A tryptophan on a helix of rifampin ADP-ribosyl transferase is the landmark of this binding site, offering its broad ring to several nonpolar side chains of a 66-residue helical minibinder. All structures and outcomes here are computed predictions, plausible but unverified by measurement.

Target sequence: MSEILDAGPFFHGTKAALRVGDLLTPGFPSNYRPEILMNHVYFTSRLDGAGLAAEIIPGDGPPRVYEVEPTGEFEDDPNVTDKKFPGNPTRSFRSAAPLRIVAERDDWTRLTPEALETWRRRLTEMRDENAEIIN

Starting binder: SMYDNFKEWSPEEQREVLEALFKGFHDLGEAFQPIVWWLMSQGLTVNEGAKIFLDFLEERLKEKRQ

Predicted complex (target, then binder):
């Protein structure tokens, strides 16, 4: 319990429309590999980090950032810690328990239109080339 | 903490770090968010980090086309 207060506030970026009091529960398909069910929900203590996550999600819909409260134990995000980023400099976390939506935030920095368009174009070009893998 | 070191490194060292980080991911969709987040941890704004990574990616794609 006290870990949330010491490390917070926490944020989650998404294109889903959620309401205060909703629970964001693990078990949804991955945005990038839909055959994979996500067994954790992800959050960060960096507002603009959550904003980036929301904006780059493939597909239509406005990006949204929610302030969230973990409802159970959580840990540093292993996908961005260990050998990739020693420690947790990105301040990314995950939990197998739901996150409670506390508020919607709108005071996050958007990517420039040029950056977002470049990202979307490159993502489309990689999928169109099919066999081109950046490893 | 050594989190502002990236900005003080040479362009070659910056490229080397970005390459090492990128190599740890399966594809572009997986890499963009974590790497820009890491750049933000180095003291960059989200738009500075995004530009740096997108420029790196563009340069890398040109090399593969060669």
């Amino acid at each position: 319990m006290s870990e949330i207060l010491d490390a917070g506030p926490f944020f989650h970026g998404t294109k889903a429309a959620l309401r205060v009091g909703d629970l964001l529960t693990p078990g949804f398909p991955s945005n990038y590999r839909p055959e994979i069910l996500m067994n954790h929900v992800y959050f960060t203590s960096r507002l603009d980090g959550a904003g980036l996550a929301a904006e780059i999600i493939p597909g239509d819909g406005p990006p949204r950032v929610y302030e969230v409260e973990p409802t159970g134990e959580f840990e540093d995000d292993p996908n961005v810690t260990d050998k990739k980023f020693p420690g947790n400099p990105t301040r990314s976390f995950r939990s197998a328990a739901p996150l409670r939506i506390v508020a919607e935030r709108d005071d996050w920095t958007r990517l420039t239109p040029e950056a977002l368009e470049t990202w979307r174009r490159r993502l489309t070009e990689m999928r169109d080339e099919n066999a081109e893998i950046i490893n | 903490s050594m989190y502002d070191n990236f900005k003080e490194w040479s362009p070659e060292e910056q490229r080397e770090v970005l390459e090492a980080l990128f190599k740890g991911f399966h594809d572009l969709g997986e890499a963009f968010q974590p790497i820009v987040w890491w750049l933000m941890s180095q003291g960059l704004t989200v738009n500075e980090g995004a530009k740096i990574f997108l420029d790196f990616l563009e340069e890398r794609l040109k090399e593969k086309r060669q």

That tryptophan, W119, meets binder L28, F32 and L54. The binder's second helix also lies along target G49, L52 and I56, while binder L21, P34 and W38 gather around F85 on a target loop. Each step mutates the template, meaning the best design so far, and is compared with it.

## Step 1: W37→L

Grafting W37→L onto the starting binder improves its predicted grip. The tryptophan, on helix 2, lies against target T44, G49, T90 and S92 and hydrogen bonds to the G49 backbone. Leucine touches R46, G49 and T90, and binder Q33 now bonds to that backbone instead. A smaller uncharged side chain may let the helix settle more comfortably. This variant becomes the template.

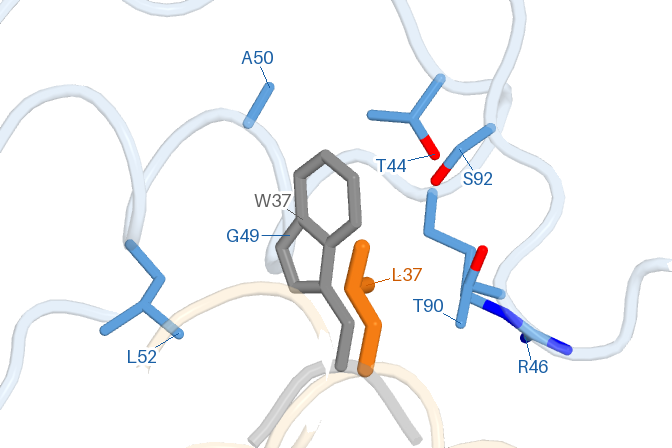
W37→L near target R46, G49 and T90, with the old side chain gray, the new one orange and target residues blue. In every panel, a dashed line is a polar contact in that particular model; the text follows the consensus of the predictions, so the two can differ.

## Step 2: F32→I and N47→E

With F32→I and N47→E in place, binding is expected to decrease. Isoleucine keeps the contacts with target I56 and W119 and adds L123. On helix 3, glutamate gives up the asparagine's hydrogen bonds to the backbone of target R110 and T112 and rests against T109. Those bonds are a plausible cost, though neither mutation is tested alone. The template stays.

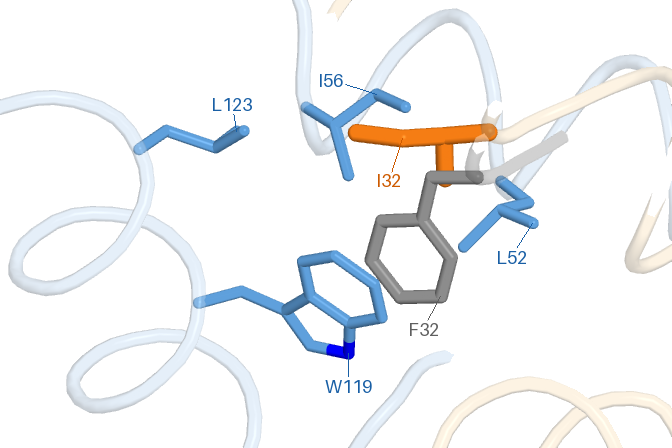
F32→I beside target I56, W119 and L123.

## Step 3: L37→E and V46→Y

With L37→E and V46→Y, predicted binding weakens sharply, and the pair is dropped. The variant cannot be placed reliably, so its contacts are unknown. In the template, L37 sits against target G49 and T90, and V46 against D48, L52 and T109. A partly buried charge or an oversized ring could be responsible.

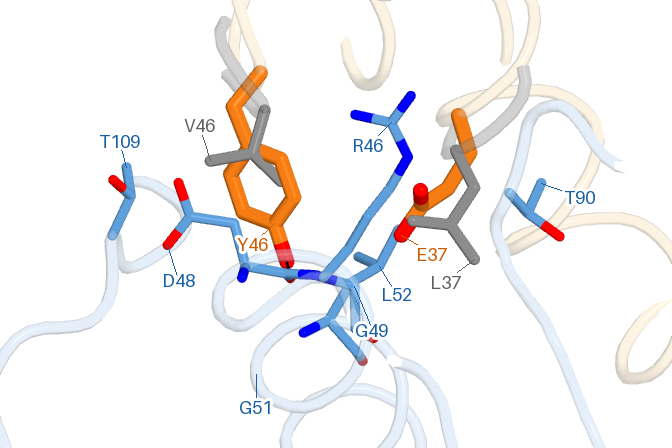
V46→Y and L37→E among target R46, D48, L52, T90 and T109.

## Step 4: F25→N and L37→R

Adding F25→N and L37→R greatly loosens the modelled grip, leaving no trustworthy bound structure. Asparagine removes a loop ring that lies against target V80, K84 and F85, while arginine would bring positive charge near target R46. Either could hurt, and neither is kept.

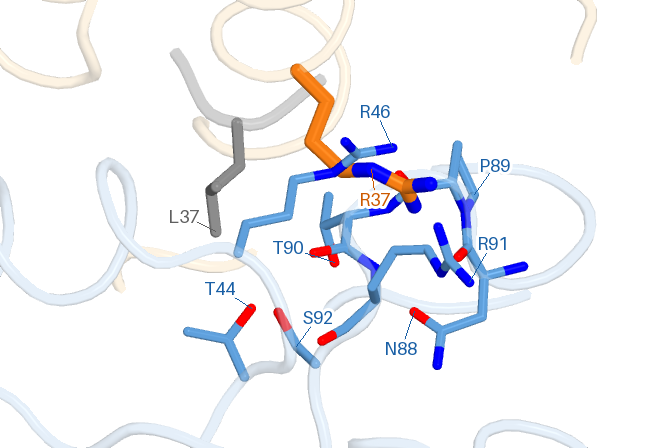
L37→R, laid onto the template's pose, near target R46, P89 and T90.

## Step 5: L37→K and N47→D

Once L37→K and N47→D are made, binding is expected to fall far below that of the template, which stands. The binder's placement is again uncertain. Lysine puts a charge in the leucine's niche, and an aspartate side chain cannot donate a hydrogen bond to the target backbone as asparagine can, so both are suspects.

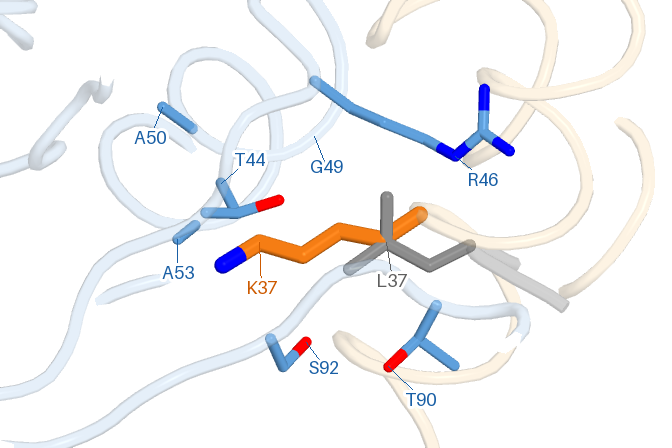
L37→K, overlaid on the template's pose, near target T44, R46, G49 and T90.

## Step 6: S41→F and L54→W

With S41→F and L54→W, computed binding weakens greatly. Phenylalanine on helix 2 keeps target P89 and adds R46, while tryptophan on helix 3 trades target A115 for R122. Despite new contacts elsewhere, binder G24 loses its backbone hydrogen bond to target K84, and binder F25 leaves V80 and F85. The added bulk may lever the binder off that loop. Both mutations are discarded.

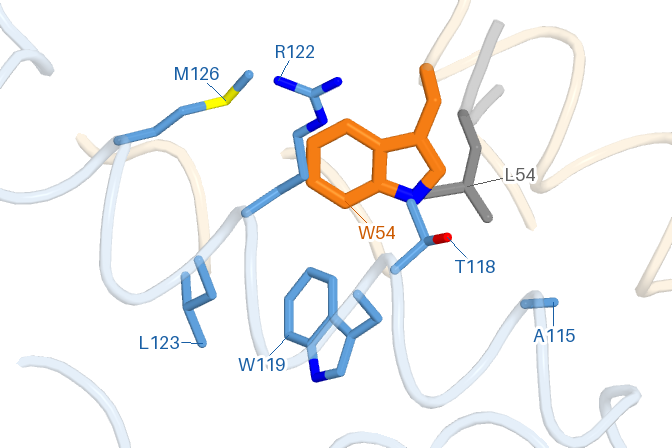
L54→W against target A115, T118, W119 and R122.

## Step 7: L21→Q and N47→F

Grafting L21→Q and N47→F onto the template loosens its predicted hold severely, and neither carries forward. No dependable pose is available to explain this. Glutamine makes a helix 1 contact with target F85 polar, and phenylalanine cannot reproduce the hydrogen bonds to target R110 and T112, so two separate anchors may suffer.

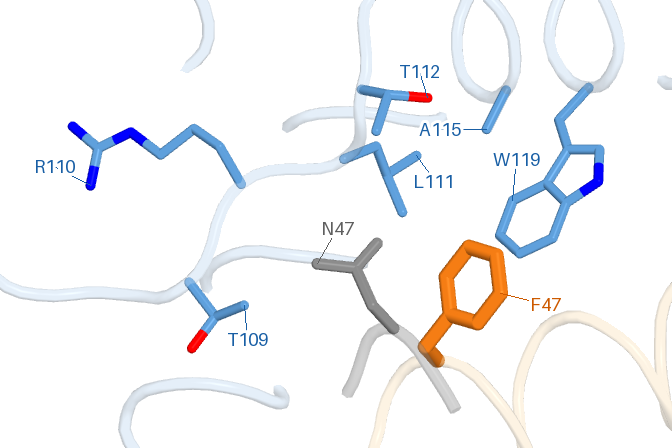
N47→F beside target R110, L111 and T112.

## Step 8: L21→I and V36→Y

For L21→I with V36→Y, binding is expected to drop steeply, so the template is retained. The new contacts cannot be read with confidence. Isoleucine changes the shape presented to target F85, and tyrosine may be too large where valine meets target L52.

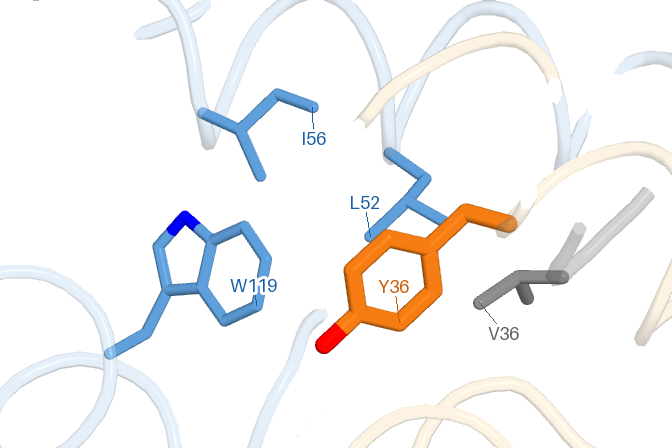
V36→Y near target L52, I56 and W119.

## Step 9: S41→M

With S41→M, predicted binding weakens. Serine sits against target P89, whereas methionine reaches to R46 instead, and the salt bridge from binder E30 to target R33 disappears. Together with step 6, this suggests that a small residue suits the position. Serine stays.

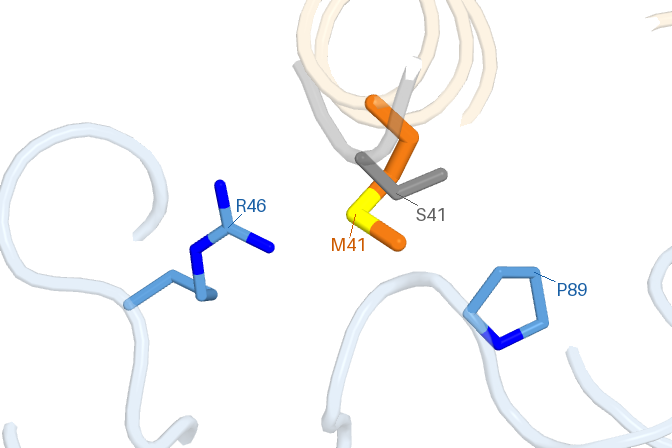
S41→M with target R46 and P89.

## Step 10: Y3→V

Introducing Y3→V leaves the modelled grip about the same. Neither residue, in the loop near the binder's N terminus, makes a lasting target contact in this comparison, which fits the neutral result. The template keeps tyrosine.

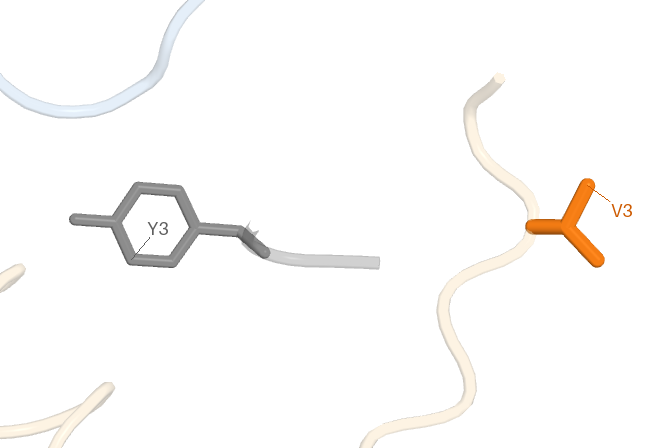
Y3→V, with the old binder laid onto the new pose and no target residue near enough to draw.

## Step 11: E30→M and W38→R

Once E30→M and W38→R enter helix 2, binding is expected to decrease. Methionine forfeits the salt bridge to target R33 and only grazes target Y32. Arginine still meets target F85 and P89, but probably covers these nonpolar rings less well than tryptophan, and binder F25 and P34 both lose F85. The pair is set aside.

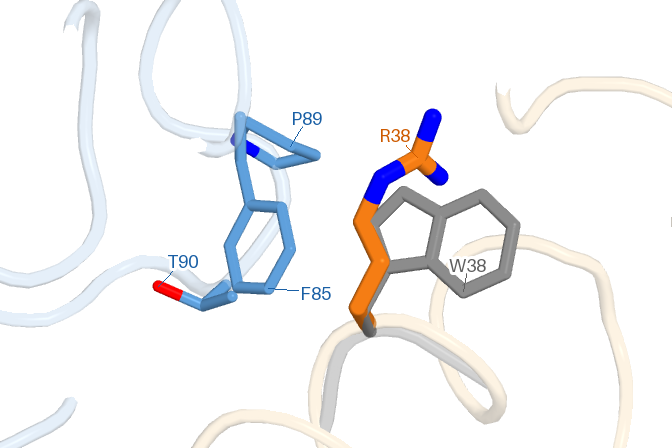
W38→R beside target F85, P89 and T90.

## Step 12: L54→W

With L54→W alone, computed binding weakens, and leucine stays. As in step 6, tryptophan keeps target T118 and W119 but exchanges A115 for R122. Binder F22 gains target I134, yet leucine apparently fits this helix face better. The larger loss in step 6 suggests that S41→F adds its own penalty there.

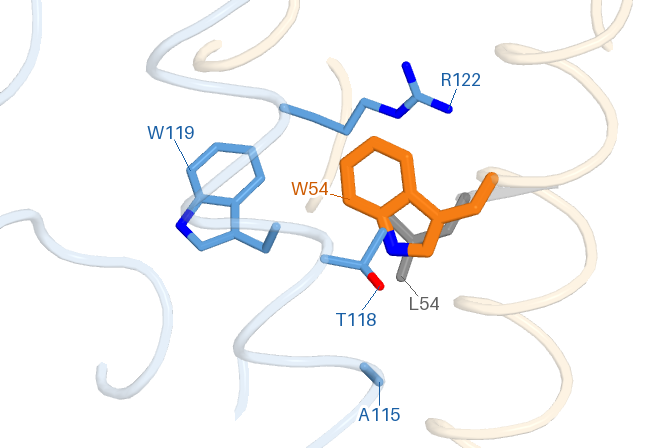
L54→W alongside target A115, T118, W119 and R122.

## Step 13: F32→W and P34→L

Putting F32→W and P34→L into helix 2 loosens the predicted grip. Tryptophan adds target L52 to I56 and W119, and leucine keeps the proline's partners, target V80 and F85. However, binder F25 loses those same partners and binder E30 loses its salt bridge. The contacts do not single out either mutation, and the template is unchanged.

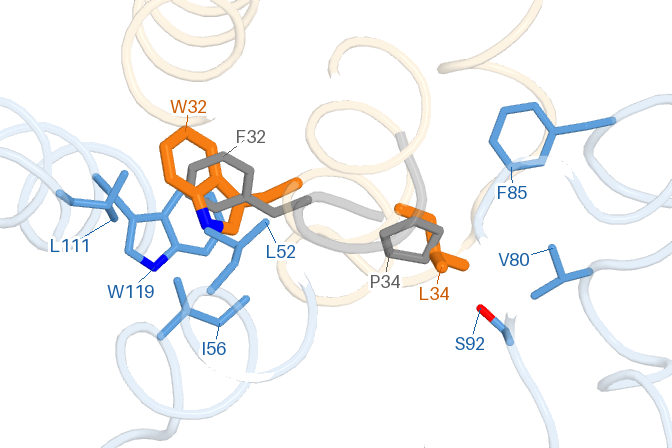
F32→W and P34→L among target L52, I56, V80, F85 and W119.

## Step 14: W9→K and P34→I

With W9→K and P34→I in place, binding is expected to increase, and this becomes the template. Loop position 9 has no steady partner before or after. Isoleucine meets target V80 and F85 as proline does, and binder Y3 now reaches F85. Binder F25 and E30 suffer the same losses as in step 13, so contacts explain little. Isoleucine may fill its space better, or lysine may better suit a position away from the interface.

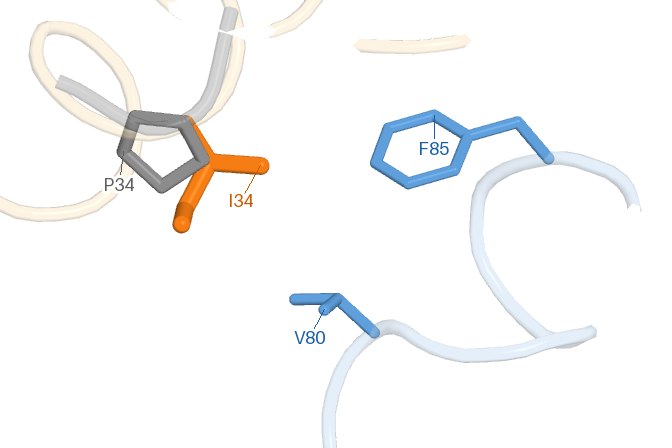
P34→I against target V80 and F85.

## Step 15: L28→I

With L28→I, predicted binding holds steady. Both isomers, early in helix 2, touch target W119 and M126, so the position of the branch seems to matter little. Leucine remains in the template.

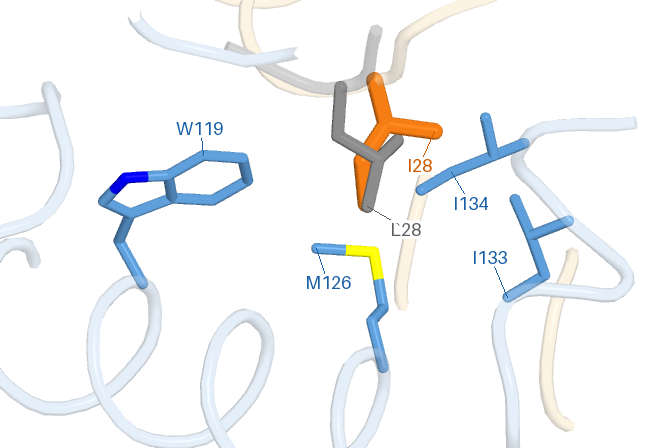
L28→I near target W119 and M126.

## Step 16: L28→W and E30→F

Grafting L28→W and E30→F onto the template leaves its computed grip essentially unchanged. For all its size, tryptophan reaches only the same target W119 and M126. Phenylalanine picks up target N79 and V80, while binder L57 loses target R122. Gains and losses may cancel, and neither mutation is adopted.

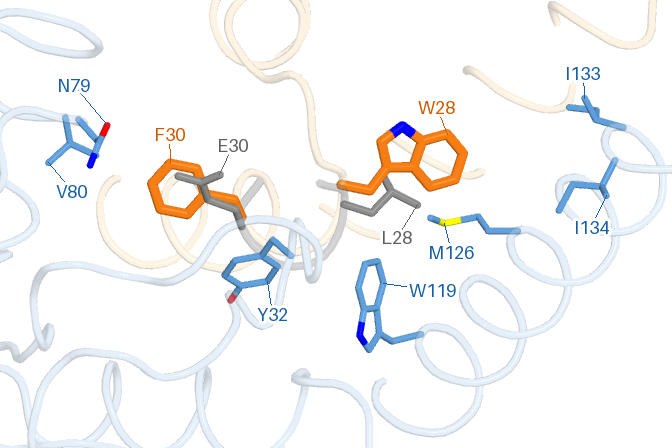
L28→W and E30→F with target N79, V80, W119 and M126.

## Step 17: L28→F and L37→H

Once L28→F and L37→H are made, binding is expected to rise, and both join the template. Phenylalanine leaves target W119 for a wider patch formed by L123, M126, R127, N130 and I134. Histidine retains target R46, G49 and T90, adds T44 and hydrogen bonds to the T90 backbone. Binder Q33 also gains a hydrogen bond to target Y32. Broader packing and better polar pairing could both contribute.

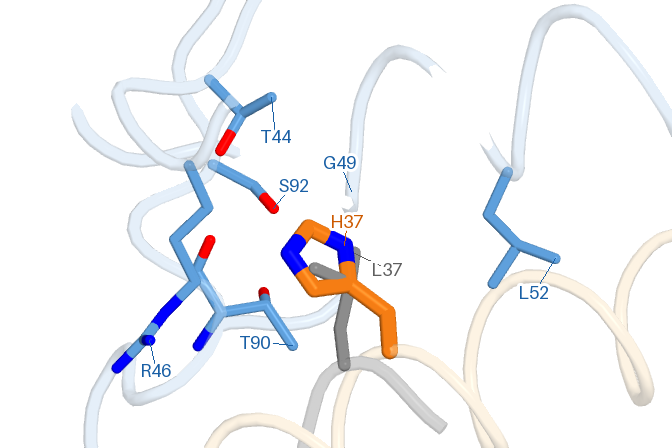
L37→H among target T44, R46, G49 and T90.

## Step 18: F28→I and E30→L

With F28→I and E30→L, modelled binding weakens, and the template stands. Isoleucine falls back to target W119 and M126. Leucine touches target Y32 as glutamate does, but binder Q33 loses its hydrogen bond there. This fits a role for the phenylalanine's reach, although the paired mutation leaves that uncertain.

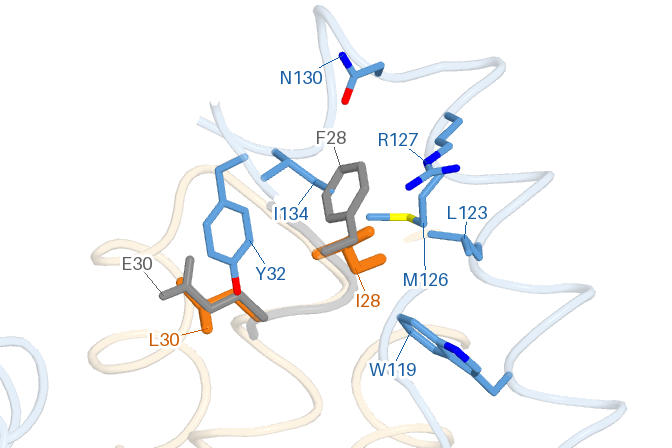
F28→I and E30→L near target Y32, W119, L123, M126 and I134.

## What the target wants

The best design overall is the step 17 variant, which carries W9→K, L28→F, P34→I and W37→H and is predicted to bind far better than the start.

Final binder: SMYDNFKEKSPEEQREVLEALFKGFHDFGEAFQIIVHWLMSQGLTVNEGAKIFLDFLEERLKEKRQ

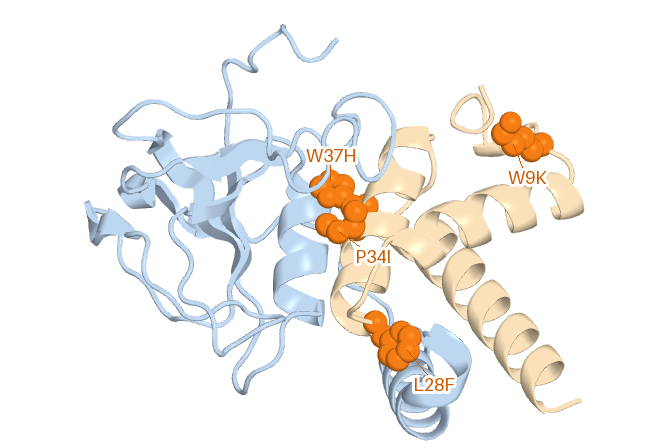
The final complex, with the target pale blue, the binder pale orange and side chains that differ from the start as orange spheres.

The predictions favor nonpolar cover for two target surfaces. Binder L21, I34 and W38 surround target F85, while binder F32, L54 and L57 meet target W119. Nearby, phenylalanine at binder position 28 reaches a patch from target L123 to I134 more fully than leucine, isoleucine or tryptophan. Position 37 appears to prefer a medium-sized, uncharged side chain, either leucine or a histidine able to bond to target T90. The favored design also keeps its polar anchors: binder N47 to the backbone of target R110 and T112, the binder G24 backbone to target K84, and binder E58 to target R122.

The predictions disfavor extra bulk at binder positions 41 and 54, where single mutations show the cost. Charge at 37, replacement of N47, tyrosine at 36 or 46, and polar residues at 21, 25 or 38 also look best avoided, though that evidence comes only from paired mutations.